# A nanobody against a Paenibacillus dehydrogenase domain-containing protein

The surface covered by this nanobody consisted of β-strands and adjoining loops, where aliphatic side chains lay among polar ones. It belonged to a dehydrogenase (DH) domain-containing protein from Paenibacillus, and the sequence used may represent a single domain. Every structure and binding effect described here was predicted by computation, and none was measured.

Target sequence: MSIFRLESFEYGPIDSRYIQSVDVIMQNLGPKTFDALIQGFHASGLFHLSLYALQKFPEPGSTITINNILTHNIPFSLQIVTNTNTTAYTAITVYAKNNGVLVAMFSQNEFLLFDPN

Starting nanobody: QVQLVESGGGLVQAGGSLRLSCAASGSTSSIGLRGWYRQAPGKERELVAAIFISSGYTYYADSVKGRFTISRDNAKNTVYLQMNSLKPEDTAVYYCAALPSGSESAYWGQGTQVTVSS

Predicted complex (target, then binder):
């Protein structure tokens, strides 16, 4: 079990004032299928919820793309929970957009990583 | 279609325990995750605990780690939330959820009230 958490604040290093939406790309580079739960939070609560199975590499479905998660230029967090015991095979890319224009790109290195078990 | 029915809510004093149950019926073969969310007055729903069906791996929110335990009984198609060391801030309506894999949709139960008095 691995948790990846990305946080965006006004005037922060990931500045939510310039982020209207995000695209999330996840890739399984490993030999075993795993699931990913994707959640988006504002201060008001949960605004995005999805579950995907990522097939083993290099099968079709080893990469998933979730387009146009609206974050509305206000503070948000993304939390991605996987049911695999290792992070070595999980690649995450986030494209931040404002009015359809790419304003930033984040990798898993910008996520806080921890194992809740 | 999946139907979810919660039970086991109620009033309890701080430090007490409750056990919630969520029975599922219908076409559950595509469900990849079962979980518990809660919604306190004036707040949006938040994830409390989840179990990934294929692996049995569990997730807990930071606010409940070490106090709450999610478990399942596959024969009864039922998921449980054991809530120990309850605090007034755990007061909320608790909803069970079932998430199909490859979907942005979820099935929800009707909710069960948990009230923790000080």
């Amino acid at each position: 079990m691995s948790i990846f958490r990305l946080e965006s604040f006004e005037y922060g290093p990931i500045d939510s004032r310039y982020i209207q939406s995000v695209d999330v790309i996840m890739q399984n580079l490993g030999p075993k299928t795993f699931d990913a739960l994707i959640q988006g939070f504002h201060a008001s609560g949960l605004f995005h919820l999805s579950l995907y199975a990522l097939q083993k590499f290099p099968e079709p479905g080893s990469t998933i793309t979730i387009n146009n998660i609206l974050t509305h230029n206000i503070p948000f967090s993304l939390q991605i929970v996987t049911n695999t015991n290792t992070t070595a095979y999980t690649a995450i890319t986030v494209y931040a957009k404002n009015n359809g224009v790419l304003v930033a790109m984040f990798s898993q290195n910008e996520f806080l990583l921890f194992d809740p078990n | 279609q999946v139907q979810l029915v919660e039970s086991g809510g109620g009033l309890v004093q701080a430090g007490g325990s409750l056990r919630l149950s969520c029975a599922a019926s219908g076409s559950t073969s595509s469900i990849g995750l079962r979980g518990w969310y809660r919604q306190a007055p004036g707040k949006e729903r938040e994830l409390v605990a989840a179990i990934f069906i294929s692996s049995g791996y569990t997730y807990y929110a930071d606010s409940v780690k070490g106090r709450f335990t999610i478990s399942r009984d596959n024969a009864k198609n039922t998921v449980y939330l054991q809530m120990n060391s309850l605090k007034p801030e755990d007061t909320a309506v608790y909803y069970c959820a079932a998430l199909p894999s490859g979907s942005e949709s979820a099935y929800w139960g009707q909710g069960t009230q948990v009230t923790v008095s000080s």

Residues are numbered sequentially along each chain, rather than by an antibody scheme. The site included target Leu37, Leu49, Leu51 and Val81, together with the polar Asp35, Gln39 and Asn83. All three of the nanobody's binding loops (CDR1, CDR2 and CDR3) reached the target, as did part of its framework. Each step made one mutation in the running best, initially the starting nanobody.

## Step 1: Glu104→Leu

Glu104→Leu, in CDR3, was predicted to be very harmful. The glutamate had rested against target His48 and Ser50, whereas the leucine variant could not be placed reliably. A hydrophobic side chain may have suited those polar neighbours poorly.

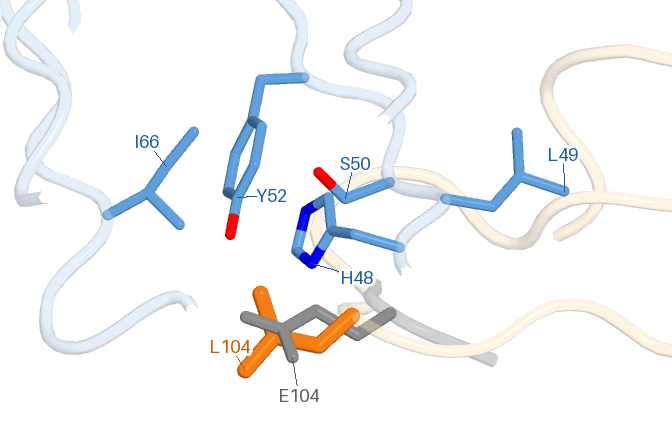
Glu104→Leu, with the old side chain in gray, the new in orange, and target residues including His48 and Ser50 in blue. These views use one predicted model apiece and draw its polar contacts as dashes; the discussion ignores those that don't recur across predictions.

## Step 2: Phe52→His

With Phe52→His in CDR2, the nanobody was predicted to bind far worse. The phenyl ring had touched target Met1, Asp35, Leu37, Leu51, Val81 and Asn83. Histidine gave no dependable pose, perhaps because its smaller, polar ring matched the aliphatic part of this patch badly.

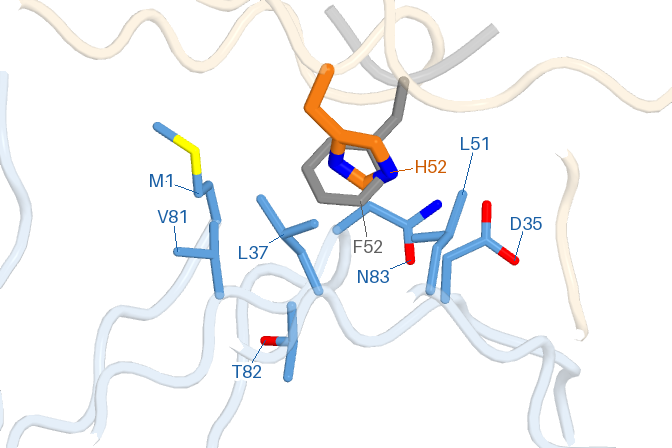
Phe52→His among target residues including Leu37, Leu51 and Val81.

## Step 3: Phe52→Ser

Phe52→Ser came out far behind in the prediction. The variant's placement was uncertain, but a short hydroxyl side chain could hardly have covered the target leucines and valine that the ring had spanned.

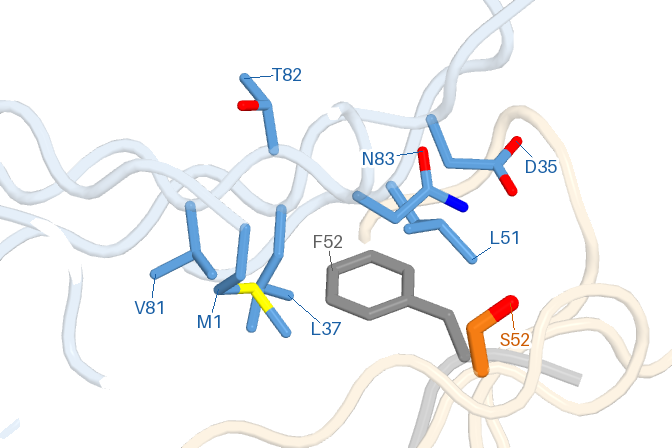
Phe52→Ser laid onto the earlier design's pose, near target Asp35, Leu37 and Val81.

## Step 4: Pro100→Gln

Pro100→Gln, in CDR3, was predicted to be harmless, though it brought no gain and was not kept. Both residues only grazed target Leu51, suggesting that this side chain contributed little to the interface.

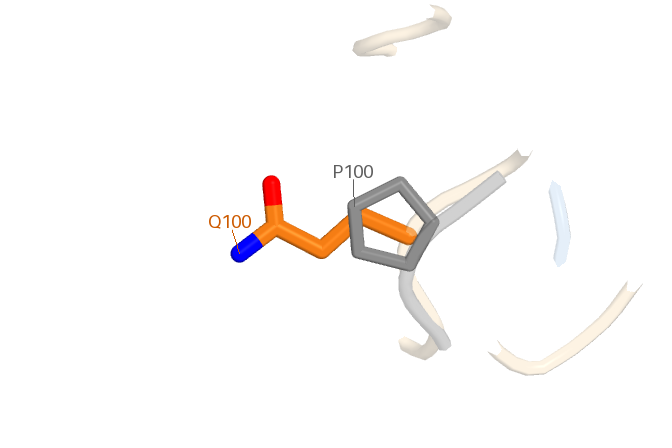
Pro100→Gln, with no target residue near enough to be drawn.

## Step 5: Leu33→Trp

Predicted affinity decreased with Leu33→Trp in CDR1. The leucine had nestled against target Leu37 and Leu51, and no trustworthy arrangement emerged for tryptophan. Since both are hydrophobic, the bulk of the indole was a plausible cause.

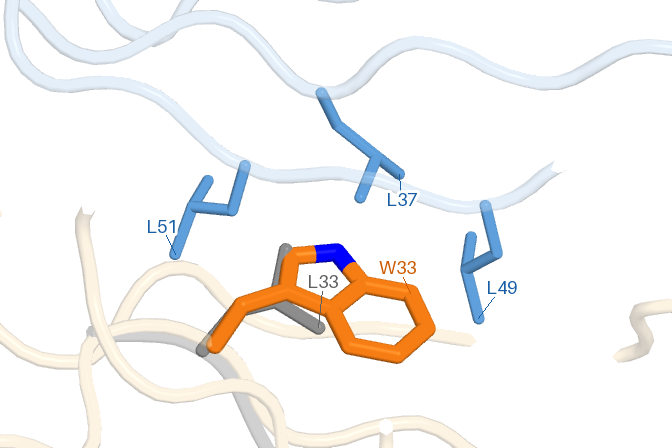
Leu33→Trp beside target Leu37, Leu49 and Leu51.

## Step 6: Tyr59→Asn

Tyr59→Asn, in CDR2, was predicted to be harmful. Tyrosine had lain against target Ile3, Val81 and Pro116 and hydrogen-bonded to Gln79, while asparagine reached only Met1 and Val81. Binder Phe52, Ser55 and Lys65 also lost their respective contacts with target Met1, Asn83 and Pro116, so the ring may have helped seat its neighbours.

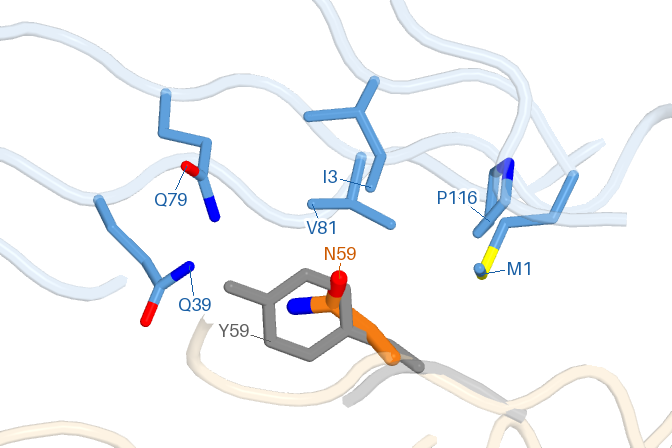
Tyr59→Asn with target residues including Ile3, Gln79, Val81 and Pro116.

## Step 7: Ser55→Gln

Ser55→Gln, in CDR2, left predicted affinity about the same and was not retained. Serine's hydrogen bond to target Asn83 gave way to glancing contact with target Thr33 and Asn83. That bond was apparently worth little, as is common where water can compete.

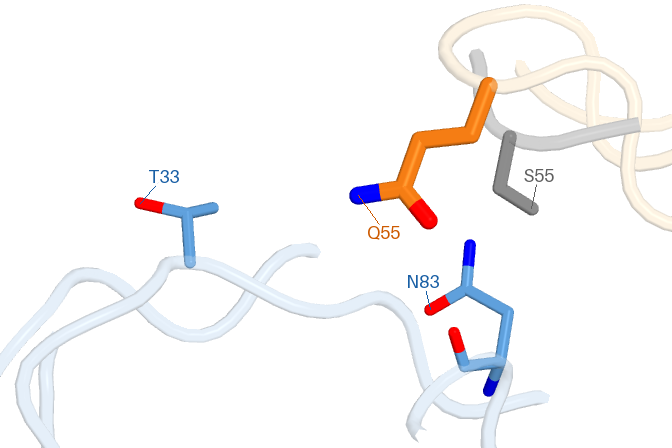
Ser55→Gln near target Thr33 and Asn83.

## Step 8: Phe52→Leu

Predicted affinity fell steeply with Phe52→Leu. No reliable pose showed what became of the ring's contacts, but the result suggested that hydrophobicity alone was insufficient here. The starting nanobody remained the running best.

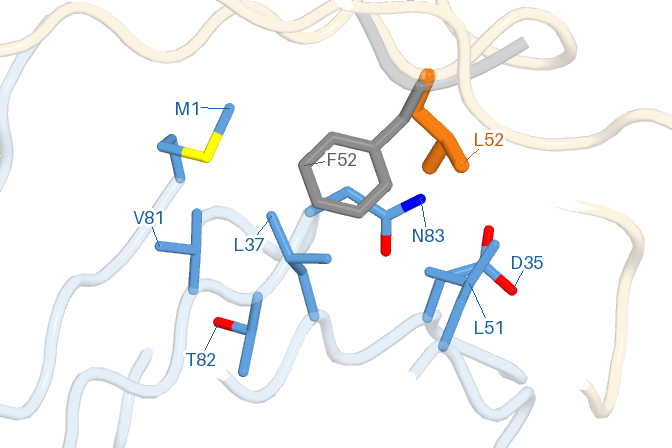
Phe52→Leu superimposed on the earlier design's pose, beside target Leu37, Leu51 and Val81.

## Step 9: Ser103→Gly

With Ser103→Gly in CDR3, the nanobody was predicted to bind far better and became the running best. Both residues made a main-chain hydrogen bond to the backbone of target Leu51. Meanwhile, binder Lys65 parted from target Pro116, and binder Glu104 from target His48 and Ser50. These contacts did not explain the gain, although glycine's conformational freedom may have eased the loop's fit against the strand.

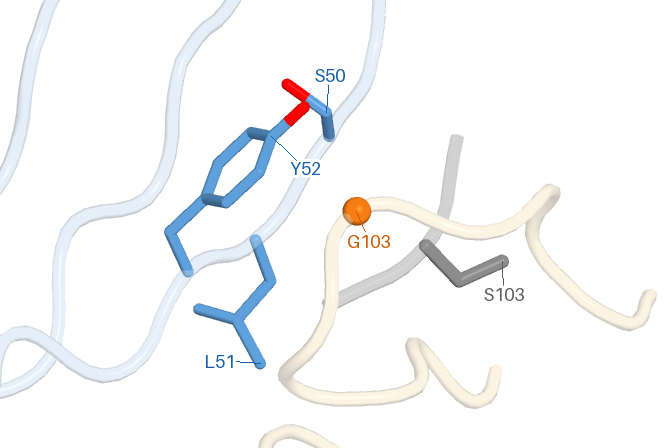
Ser103→Gly alongside target Ser50, Leu51 and Tyr52.

## Step 10: Ser101→Tyr

Ser101→Tyr, in CDR3, was predicted to be helpful and joined Gly103 in the running best. Serine had formed a backbone hydrogen bond with target Ala53. Tyrosine instead lay across target Asp35, Leu51, Tyr52 and Ala53 and hydrogen-bonded to Asp35. A broad ring with a polar tip probably suited this mixed surface, outweighing the loss of contact between binder Phe52 and target Leu51.

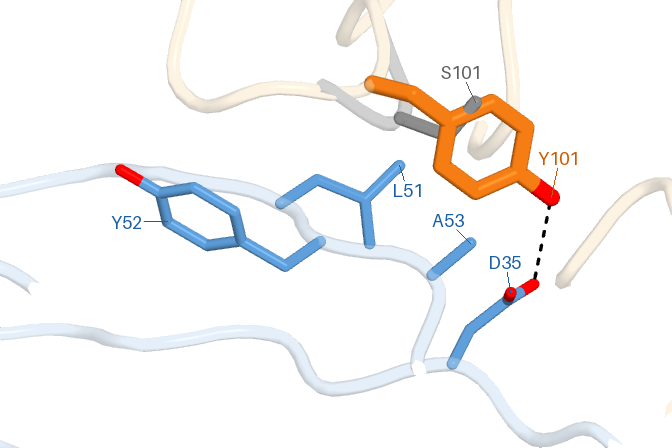
Ser101→Tyr with target Asp35, Leu51, Tyr52 and Ala53.

## Step 11: Ser54→Arg

Ser54→Arg, in CDR2, came out about level in the prediction, and serine stayed. Its hydrogen bond to target Asp35 appeared dispensable, possibly because binder Tyr101 also engaged that residue. Despite its complementary charge, arginine formed no salt bridge and merely brushed target Ala53.

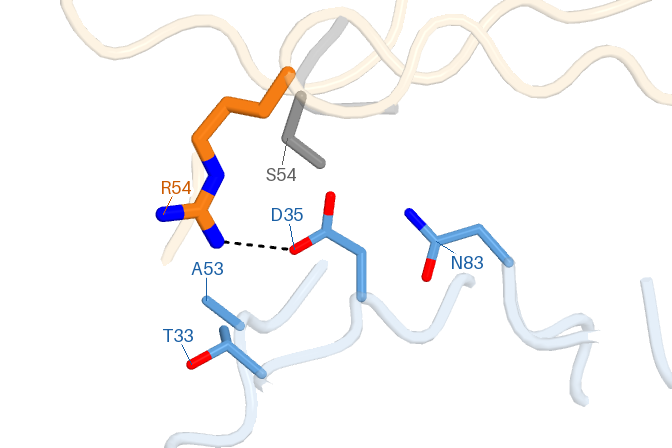
Ser54→Arg near target Thr33, Asp35, Ala53 and Asn83.

## Step 12: Gly32→Arg

The CDR1 mutation Gly32→Arg was predicted to be harmful. Glycine had skimmed target Asp35 and Leu51, and arginine skimmed only the latter. Binder Phe52 regained contact with target Leu51, but binder Gly103 lost its backbone bond to it, suggesting that the added bulk disturbed CDR3.

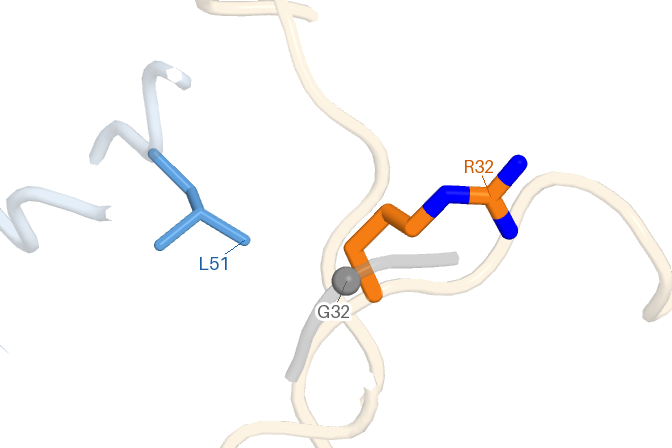
Gly32→Arg beside target Leu51.

## Step 13: Gly32→Asn

The Gly32→Asn variant was predicted to bind worse. Asparagine kept the faint contacts with target Asp35 and Leu51, and binder Glu44 gained one with target Phe41, which left the decline unexplained. Both replacements may have compromised a loop shape that depended on glycine.

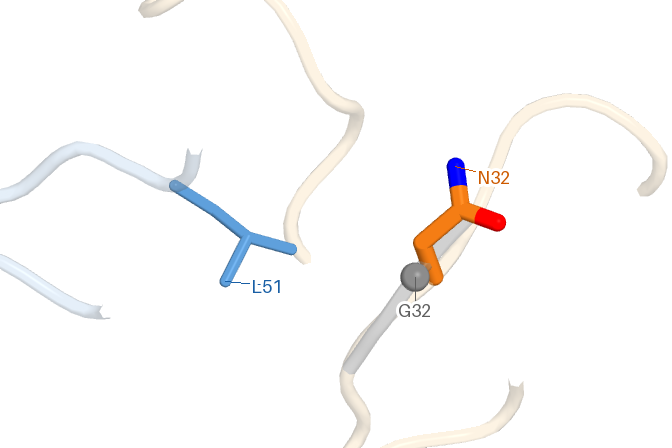
Gly32→Asn beside target Leu51.

## Step 14: Phe52→Leu

Phe52→Leu, now made alongside Tyr101 and Gly103, came out far behind in the prediction. Phenylalanine had covered target Asp35, Leu37, Val81 and Asn83, whereas leucine scarcely reached Leu51. Among other shifts, binder Ser55 lost its bond to target Asn83. New contacts by binder Tyr57 and Leu99 evidently did not compensate.

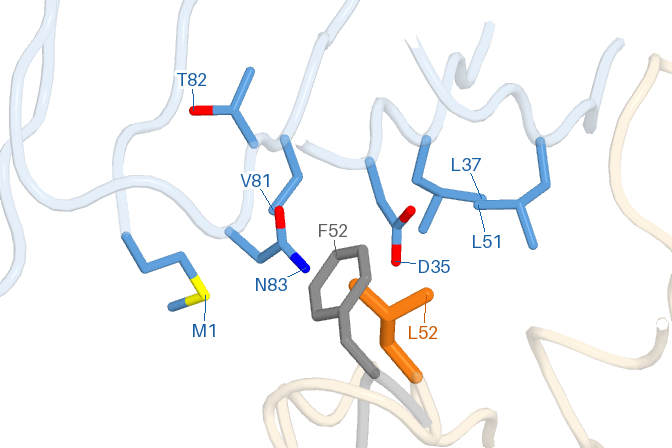
Phe52→Leu among target residues including Asp35, Leu37, Leu51 and Asn83.

## Step 15: Tyr57→Val

Predicted affinity increased with Tyr57→Val in CDR2, and the mutation was carried forward. Valine preserved tyrosine's contact with target Asn83. In addition, binder Phe52 reached target Thr82, and binder Thr58 recovered a backbone hydrogen bond to target Asn117. The compact, β-branched side chain may have let the loop settle more closely.

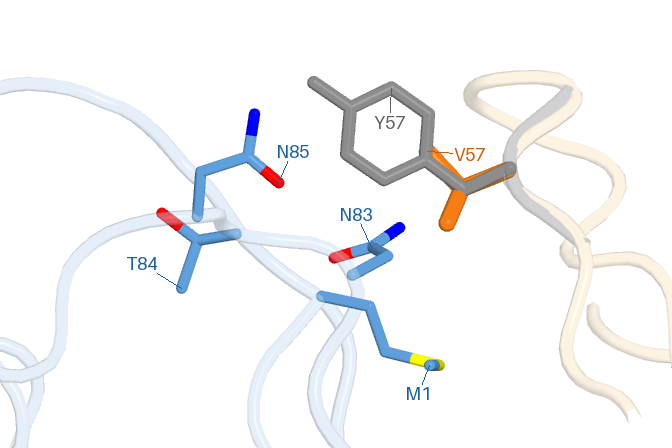
Tyr57→Val with target Met1, Asn83, Thr84 and Asn85.

## Step 16: Phe52→Ser

In the Val57 background, Phe52→Ser was predicted to be very harmful. Serine offered a hydrogen bond to target Asp35 in exchange for the ring's contacts with Asp35, Leu37, Leu51, Val81, Thr82 and Asn83. Binder Ser54, Thr58 and Tyr59 also lost interactions, suggesting that the ring supported much of CDR2.

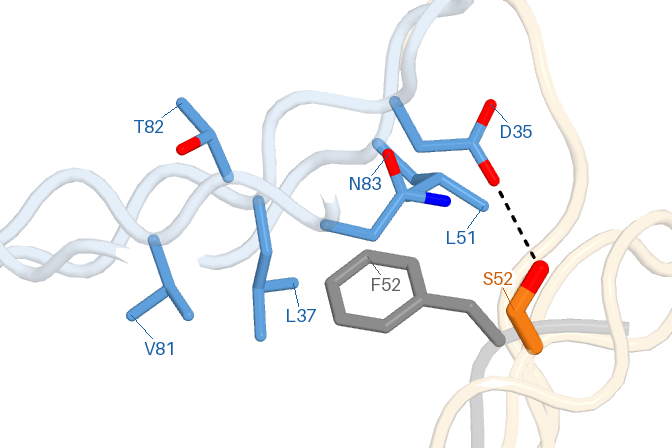
Phe52→Ser with target residues including Asp35, Val81 and Thr82.

## Step 17: Phe52→Leu

With Phe52→Leu, the same running best was predicted to bind far worse. Of the ring's target partners, leucine retained only Asn83. Binder Leu33 left target Leu51, and hydrogen bonds to target Gln39 and Asn117 disappeared. Added framework contacts with target Ser44 and Leu46 were apparently a poor substitute.

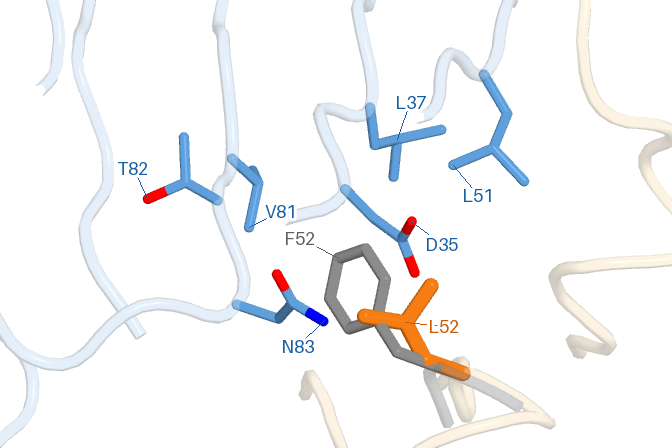
Phe52→Leu with target residues including Leu37, Leu51 and Asn83.

## The overall best: Tyr57→Val/Ser101→Tyr/Ser103→Gly

The best design combined Tyr57→Val/Ser101→Tyr/Ser103→Gly. It was predicted to bind far better than the starting nanobody, and its interface was modelled with confidence.

Final sequence: QVQLVESGGGLVQAGGSLRLSCAASGSTSSIGLRGWYRQAPGKERELVAAIFISSGVTYYADSVKGRFTISRDNAKNTVYLQMNSLKPEDTAVYYCAALPYGGESAYWGQGTQVTVSS

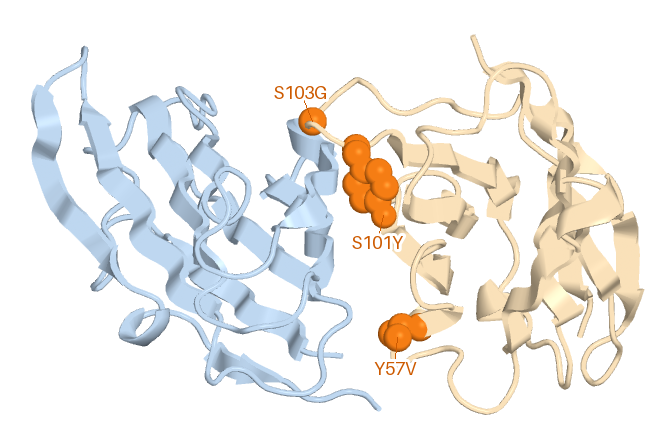
The whole final complex, with the target in pale blue, the binder in pale orange and the side chains changed from the start as orange spheres.

## What this target wants from a binder

The predictions favored phenylalanine at binder position 52, covering the patch around target Leu37 and Val81, supported by leucine at 33 and tyrosine at 59. In CDR3 they favored glycine at 103, its backbone paired with target Leu51, and tyrosine at 101, combining ring contact with a hydrogen bond to target Asp35. At binder position 57, compact valine was preferred to tyrosine. Binder Tyr37, Leu99 and Trp108 covered target Leu49, but were never varied.

The predictions argued against histidine, serine or leucine at binder position 52, bulky tryptophan at 33, asparagine at 59, and arginine or asparagine in place of Gly32. Leucine at 104 was also disfavored, although the glutamate's own contacts proved dispensable. Binder positions 54, 55 and 100 each tolerated the one replacement tried. Overall, aromatic coverage and loop fit appeared to matter more to predicted affinity than individual serine hydrogen bonds.